Mutating a nanobody against Arabidopsis At1g05835

The target is the uncharacterized protein At1g05835 from Arabidopsis thaliana.

Target sequence, possibly one domain of the protein: AICEGKSSEPAVRQTQVKWREGKKFRVEVMNKCPMCPIINLRLKCQGFPQSLVDPTFLRVLSSSAGNCVVNDGLPLSPMQTLSFNYSNTHQFALRPLSWSFQCE

Starting nanobody, numbered sequentially along the chain: QVQLQESGGGLVQPGGSLRLSCAASGFFSSLDYAYWVRQAPEKGLEWVSTINKSGSKTYYKDSVKGRFTVSRDNAKNTLYLQMNSLKPEDAAQYYCAALRIVGRRARYYRGQGTQVTVSS

Predicted complex (target, then binder):
Amino acid sequence: AICEGKSSEPAVRQTQVKWREGKKFRVEVMNKCPMCPIINLRLKCQGFPQSLVDPTFLRVLSSSAGNCVVNDGLPLSPMQTLSFNYSNTHQFALRPLSWSFQCE
Amino acid sequence: QVQLQESGGGLVQPGGSLRLSCAASGFFSSLDYAYWVRQAPEKGLEWVSTINKSGSKTYYKDSVKGRFTVSRDNAKNTLYLQMNSLKPEDAAQYYCAALRIVGRRARYYRGQGTQVTVSS
């Protein structure tokens, strides 16, 4: 079936942007499916504080459980990348937790 | 309600060309993404190409890139697939499909298909 399997897992990439006092990280969350939107995308975001990011990009439901909602729950379109930055002394681990493709 | 109707399939020799059309009725201008998918015997449904609402972004399965071109004419409510350099492995029932995003929901529509046969 379309967009089943590991190759269709949404991508989360982080890069450190130009250096200043402290560190700034660019997060890119990408729907790699060329046909189906992702709905209900959650990231594992252990310890990530809400104050670092606008909740419309990433809403922290539980910092301790590491559960964050991407895109305020709205669909990510096929091949869409959502980008945001945060500043912190270290990089947080952000990985896909759960998602569904709407292919039908 | 959106209804999709494919046309333009037929029999073609290897290396030949076909142009598929997909006529949309209803809310074509509200369709956020449109697709061509295909199904060959003994295979599941296979994604071929995607085009966004404005037509400014197109995507292709690797095996058809450079040979197939997807386009849309929003004034005519029509999606196209130009297929050049056709190969026997391209033979399939081709379906037009579309996606409409309304708030937090996505609706998928698919036509009845048109057959492409590549002679061997």

All structures and binding changes here are computed by a model that judges predicted interfaces, and none is measured.

What does A106V, in the nanobody's CDR3, do to the starting design?

Prediction: It is expected to help. Alanine rests against target Q102 alone, while valine also reaches target P37 and P75. The branched side chain probably fills nonpolar space beside these proline rings, outweighing the loss of a hydrogen bond from binder Y35 to the backbone of target M35. This mutant becomes the incumbent, the best design so far and the base for further mutations.

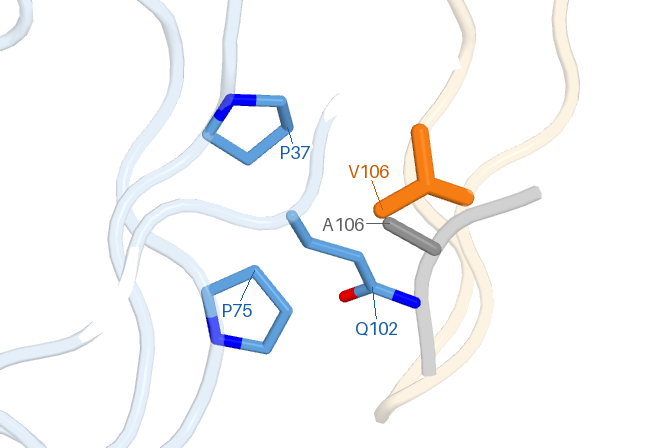
A106V beside target P37, P75 and Q102, with the old side chain gray, the new one orange and target residues blue. Only one of the repeated predictions is pictured each time, with dashes for its possible hydrogen bonds; the text counts only contacts that most of the models share.

How does K53L/S54D/V102T, spanning CDR2 and CDR3, compare with the incumbent?

Prediction: It ranks about the same. None of these positions has a lasting contact with the target before or after, which may be why they tolerate new chemistry. Gains elsewhere, including a salt bridge from binder R110 to target E104, bring no clear advantage, and the incumbent stays.

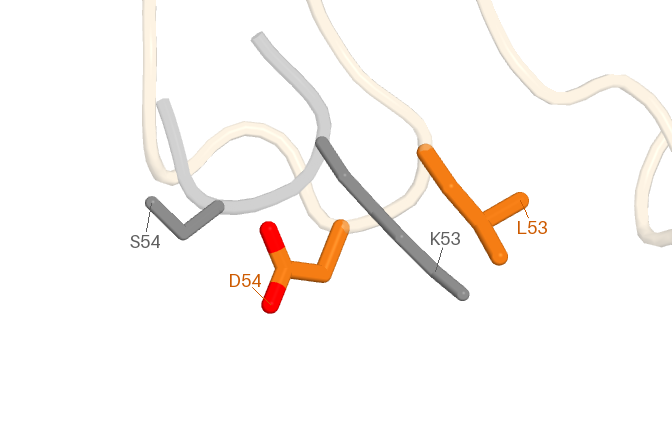
K53L and S54D, with no target residue near enough to draw.

What happens with Y33G/T50V/I101W, one mutation in each CDR?

Prediction: Predicted affinity falls steeply. In the incumbent, binder Y33 lies against target S77 and P78, binder T50 hydrogen-bonds to the backbone of target P34, and binder I101 touches target P37, P75 and S77. The mutant cannot be placed reliably on the target. The missing ring, the missing hydroxyl or the added bulk could each be responsible, and all are set aside.

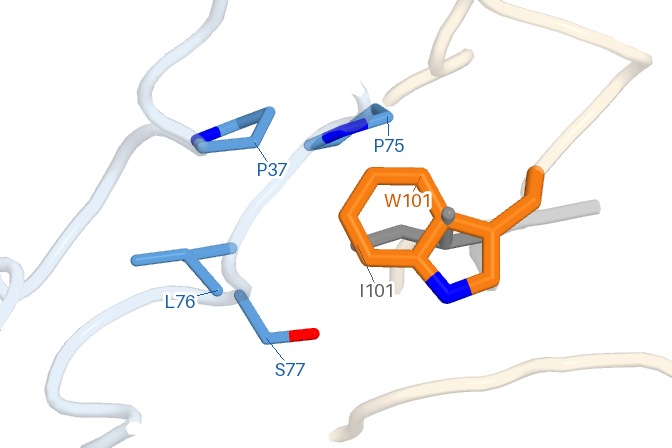
I101W with target P37, P75, L76 and S77.

Does removing a hydroxyl from CDR3 with Y108F matter?

Prediction: The ranking hardly moves. Tyrosine hydrogen-bonds to the backbone of target Q102 and leans on target C103 and E104. Phenylalanine gives up the bond and lies against target M35, P37, Q102 and C103, while binder I101 loses some contact. The gains and losses seem to cancel, so the incumbent keeps tyrosine.

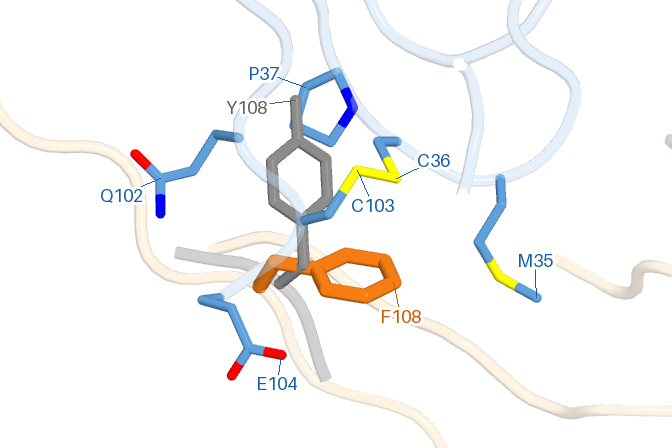
Y108F near target M35, P37, Q102 and C103, with the old binder overlaid on the new pose.

What about S54D by itself?

Prediction: Predicted affinity is essentially unchanged. Neither serine nor aspartate at this CDR2 position keeps in touch with the target, so the new charge has no evident partner there. The incumbent stands.

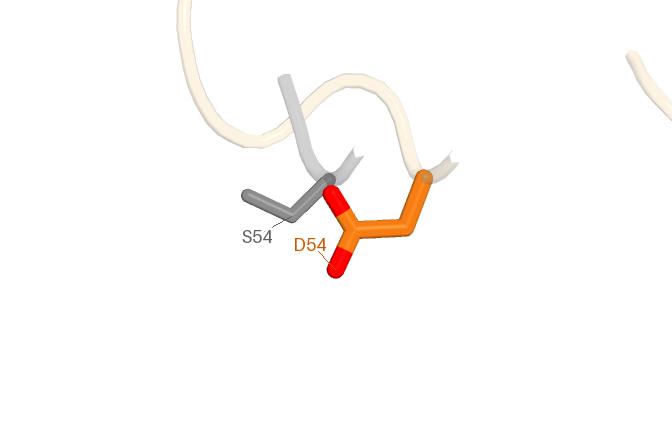
S54D, with no target residue within drawing distance.

Suppose the CDR3 tyrosine becomes a small polar residue: how does Y108S fare?

Prediction: It ranks lower and is dropped. Serine only grazes target C103 and E104, where the ring sits snugly, and the bond to the backbone of target Q102 is gone. Since phenylalanine also lacks that bond without a penalty, the ring appears to matter more than the hydroxyl.

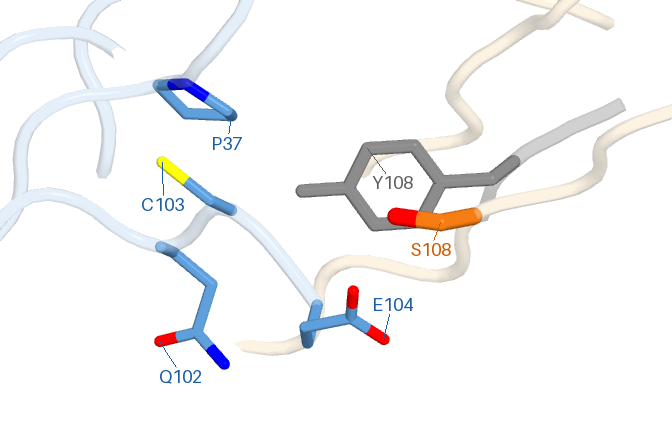
Y108S with target P37, Q102, C103 and E104.

Where does L31F/S54D/Y108F land?

Prediction: It ranks far higher and becomes the incumbent, with A106V still in place. Binder F108 trades tyrosine's hydrogen bond for nonpolar contact with target M35 and P37, while holding on to target C103 and E104. Binder Y35 regains its bond to the backbone of target M35, and framework W47 reaches target I2, though binder I101 leaves target P37 and P75.

Binder positions 31, in CDR1, and 54 make no sustained target contact before or after. S54D and Y108F are each neutral alone, which points to L31F or to the combination, but the contacts do not settle which.

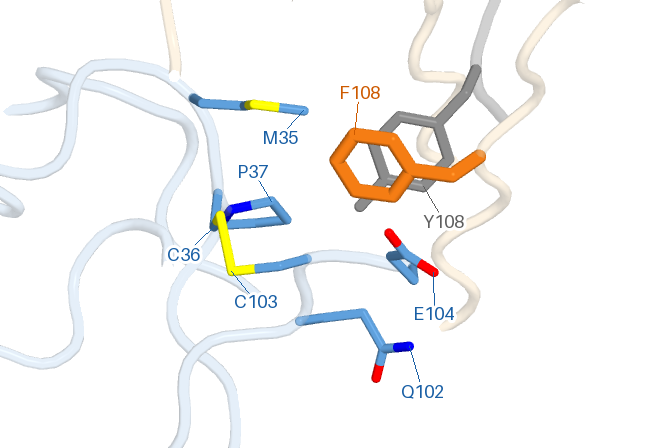
Y108F among target M35, P37, C103 and E104.

What follows from Y33W/L99M/F108L, which reshapes hydrophobic side chains in CDR1 and CDR3?

Prediction: It is expected to hurt badly. The incumbent's Y33 hydrogen-bonds to the backbone of target P78, its L99 spans target P37 and P78, and its F108 covers target M35, P37, C103 and E104. No trustworthy arrangement emerges for the mutant. Shape may matter as much as hydrophobicity, although no single mutation can be blamed.

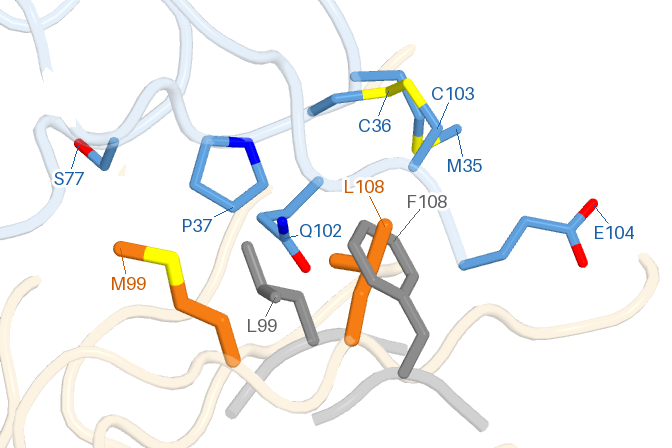
F108L and L99M near target M35, P37, S77 and C103.

What does one more carbon do in V106L?

Prediction: Predicted affinity rises slightly, and leucine is carried forward in the new incumbent. It meets the same target residues as valine, P37, P75 and Q102, perhaps fitting them a little more closely. Nearby, binder F108 exchanges target M35 for Q102, and binder L99 lets go of target P78.

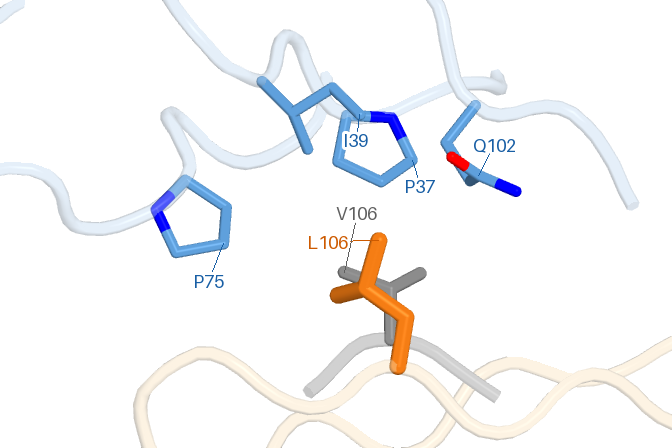
V106L with target P37, I39, P75 and Q102.

How does the interface respond to Y35L in CDR1?

Prediction: The mutant ranks below the incumbent. Leucine still touches target M35, but its side chain cannot make tyrosine's hydrogen bond to that residue's backbone. Losing the bond, the ring or both is the likely cost.

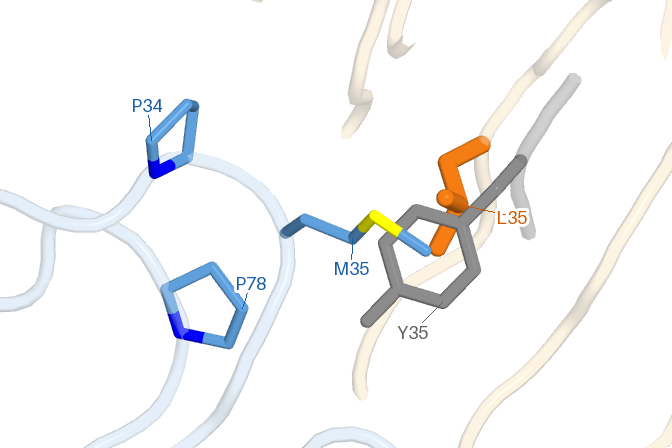
Y35L beside target P34, M35 and P78.

What if a CDR3 glycine takes on a large ring, as in G103W?

Prediction: Predicted affinity falls sharply. Glycine just brushes target L74 and P75, and tryptophan finds no stable contact. The nanobody shifts, and its Y33 loses both its packing and its hydrogen bond at target P78. The loop may need glycine's small size or backbone freedom, and the incumbent retains it.

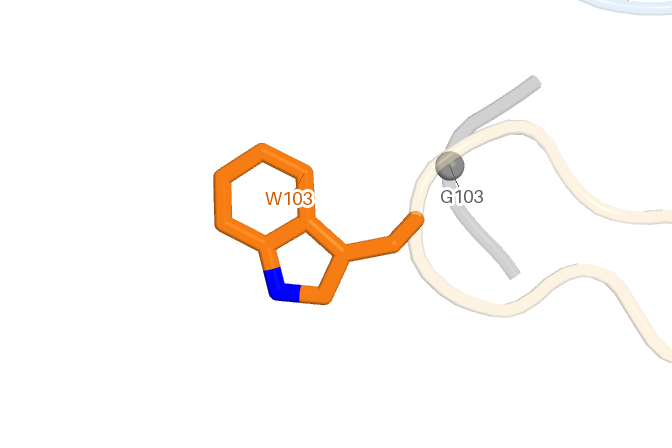
G103W, with the old binder overlaid on the new pose and no target residue close enough to draw.

How does S29F/L106V/R107P compare?

Prediction: It ranks far lower. Valine keeps leucine's contacts with target P75 and Q102 but misses target P37, while binder positions 29 and 107 have no steady partner in either form. Valine and leucine differ only slightly when compared alone, so the other mutations or the combination probably account for the drop. Proline might distort CDR3, but that is not tested separately.

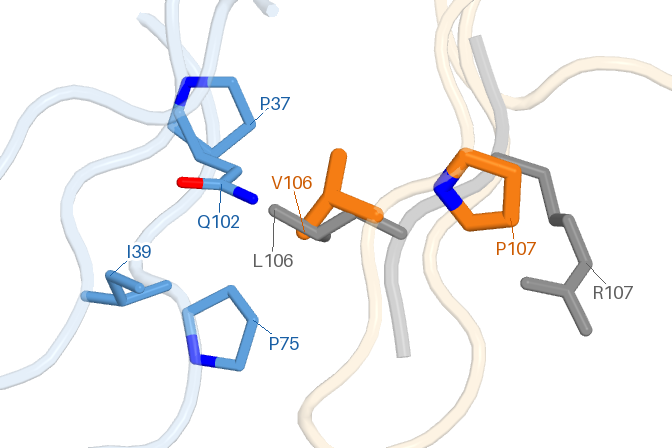
L106V and R107P with target P37, I39, P75 and Q102.

What comes of putting a positive charge into CDR2 with Y59R?

Prediction: This is expected to hurt a great deal. Tyrosine lies against target M79, and with arginine the model finds no dependable placement for the nanobody. Aromatic rings pair well with methionine, and a flexible, charged side chain is plausibly a poor substitute.

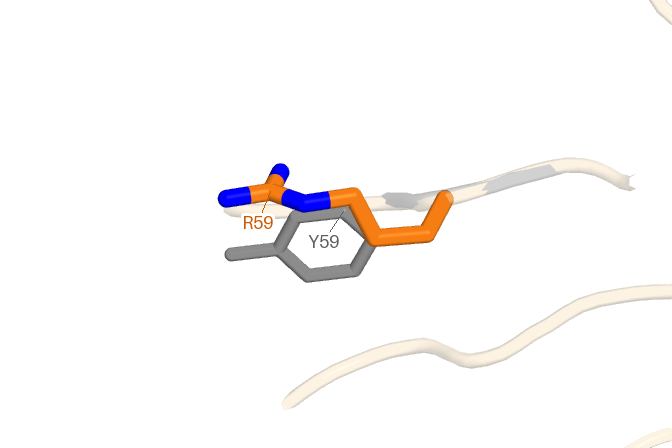
Y59R, with the old binder superimposed on the new pose and no target residue in drawing range.

Which way does Y35W/I101S/L106N move the design?

Prediction: Predicted affinity falls. Binder W35 keeps the bond to the backbone of target M35 and spreads onto target P37, S77 and P78. Binder S101 loses isoleucine's faint touch on target S77. Binder N106 leaves target P37 but stays on P75 and makes a backbone hydrogen bond with target Q102. The nanobody also moves, taking its Y33 off target P78, and the new contacts apparently fail to compensate.

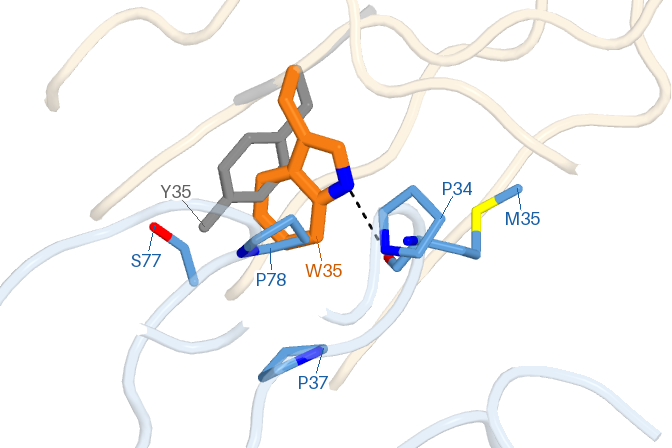
Y35W near target M35, P37, S77 and P78, with the old binder overlaid on the new pose.

And a flexible side chain in place of the CDR3 glycine, G103M?

Prediction: It ranks lower than the incumbent. Methionine skims target L74 and P75 just as glycine does, while binder Y33 loses its bond to the backbone of target P78. Tryptophan at 103 costs that same bond, suggesting that bulk here disturbs the fit elsewhere.

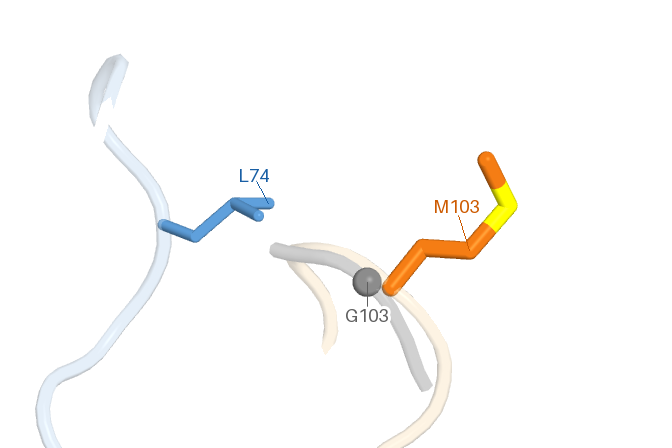
G103M next to target L74.

What is the effect of F31I/L106A/F108Y?

Prediction: Expected affinity falls a long way. Alanine keeps only a glancing contact with target P37, where leucine covers target P37, P75 and Q102. Binder Y108 gains a bond to the backbone of target M35 but leaves target Q102 and C103, and binder position 31 still has no steady partner. The thinner packing at 106 fits the earlier preference for valine over alanine, though its share of this loss is unknown.

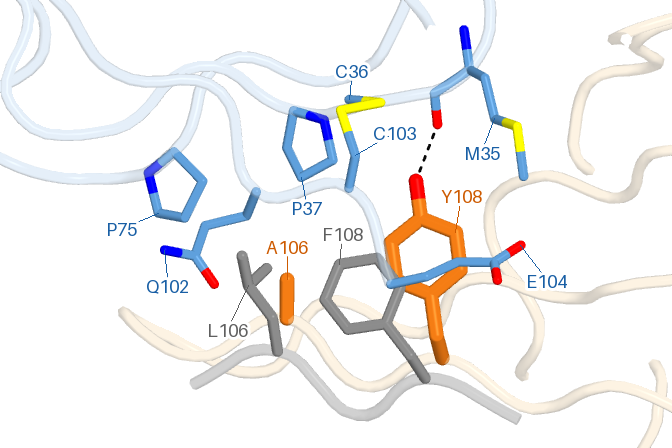
F108Y and L106A with target M35, P37, P75, Q102 and E104.

How does Y33W/Y35W/R104L, in CDR1 and CDR3, turn out?

Prediction: It ranks much lower. Binder W33 loses tyrosine's hold on target P78 and scarcely reaches target S77 and Q80. Binder W35 keeps the bond to target M35 while packing against target P37 and P78. Binder L104 retains nothing of arginine's bond to the backbone of target D72 or its contact with target G73 and L74. The whole nanobody settles differently, possibly because of the larger rings, the lost arginine or both.

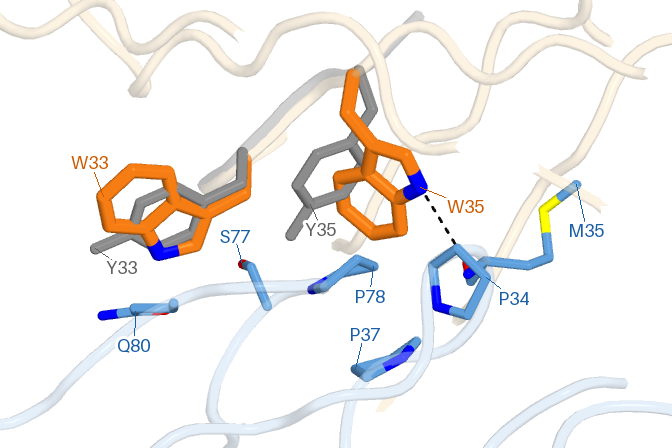
Y35W and Y33W near target M35, P37, S77, P78 and Q80, with the old binder overlaid on the new pose.

What does Y33A do on its own?

Prediction: It is expected to hurt. Alanine still meets target P78 but loses the hydrogen bond to its backbone and the contact with target S77. Binder Y35 and L99 pick up contact with target P78, seemingly without replacing what the tyrosine supplies.

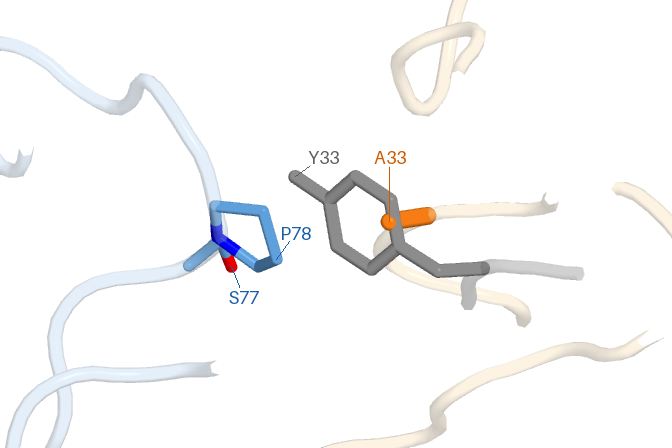
Y33A beside target S77 and P78.

Where does T50G/L106F/F108N rank?

Prediction: Lower, so the incumbent stays. Glycine gives up threonine's bond to the backbone of target P34. Binder F106 keeps target P37 and Q102 but swaps P75 for E104. Binder N108 hydrogen-bonds to target E104 while abandoning target P37, Q102 and C103. The nanobody repositions, with its Y33 now bonding to target P34 instead of P78, so the separate effects cannot be untangled.

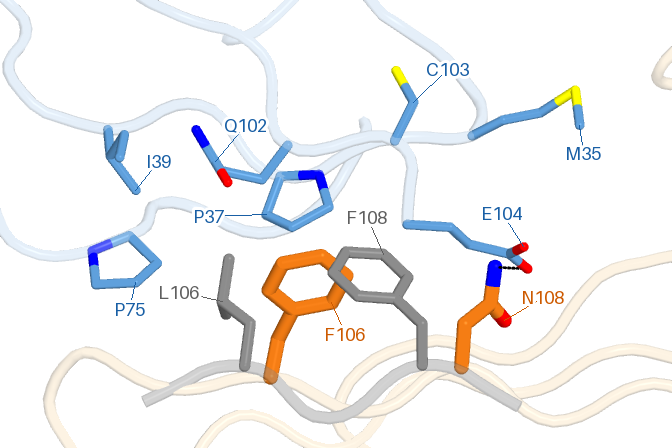
L106F and F108N with target P37, P75, Q102, C103 and E104.

The best design overall is L31F/S54D/A106L/Y108F relative to the start. It ranks far higher than the starting nanobody, and its interface is predicted with confidence.

Its sequence: QVQLQESGGGLVQPGGSLRLSCAASGFFSSFDYAYWVRQAPEKGLEWVSTINKDGSKTYYKDSVKGRFTVSRDNAKNTLYLQMNSLKPEDAAQYYCAALRIVGRRLRFYRGQGTQVTVSS

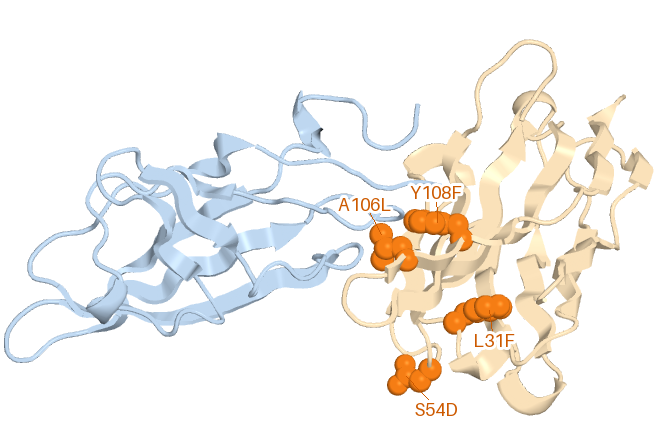
The final complex, with the target pale blue, the binder pale orange and side chains that differ from the start as orange spheres.

What, then, does this target want from a binder? The site is mostly loops, rich in proline and exposed backbone, and the predictions favor well-fitted nonpolar side chains supported by hydrogen bonds to that backbone. In CDR3 they favor leucine at 106, slightly ahead of valine, against target P37, P75 and Q102. They also favor an aromatic ring at binder 108, phenylalanine in the best design, over target P37 and Q102 to E104.

Tyrosine is preferred at binder 33 and 35, bonding to the backbones of target P78 and M35, and at binder 59, against target M79. The best design also keeps its T50 and R104 bonded to the backbones of target P34 and D72, its L99 on target P37, and framework V37 and W47 around target M35, though none of these is varied alone. Binder F31 and D54 belong to the favored combination without any steady contact to explain their role.

The predictions argue against bulk in place of binder G103, arginine at 59, and shrinking the side chains at 33, 35, 106 or 108. Combinations with tryptophan at binder 33 or 35 also rank lower, as does every mutant that shifts the nanobody on the target, even when it gains contacts in the move.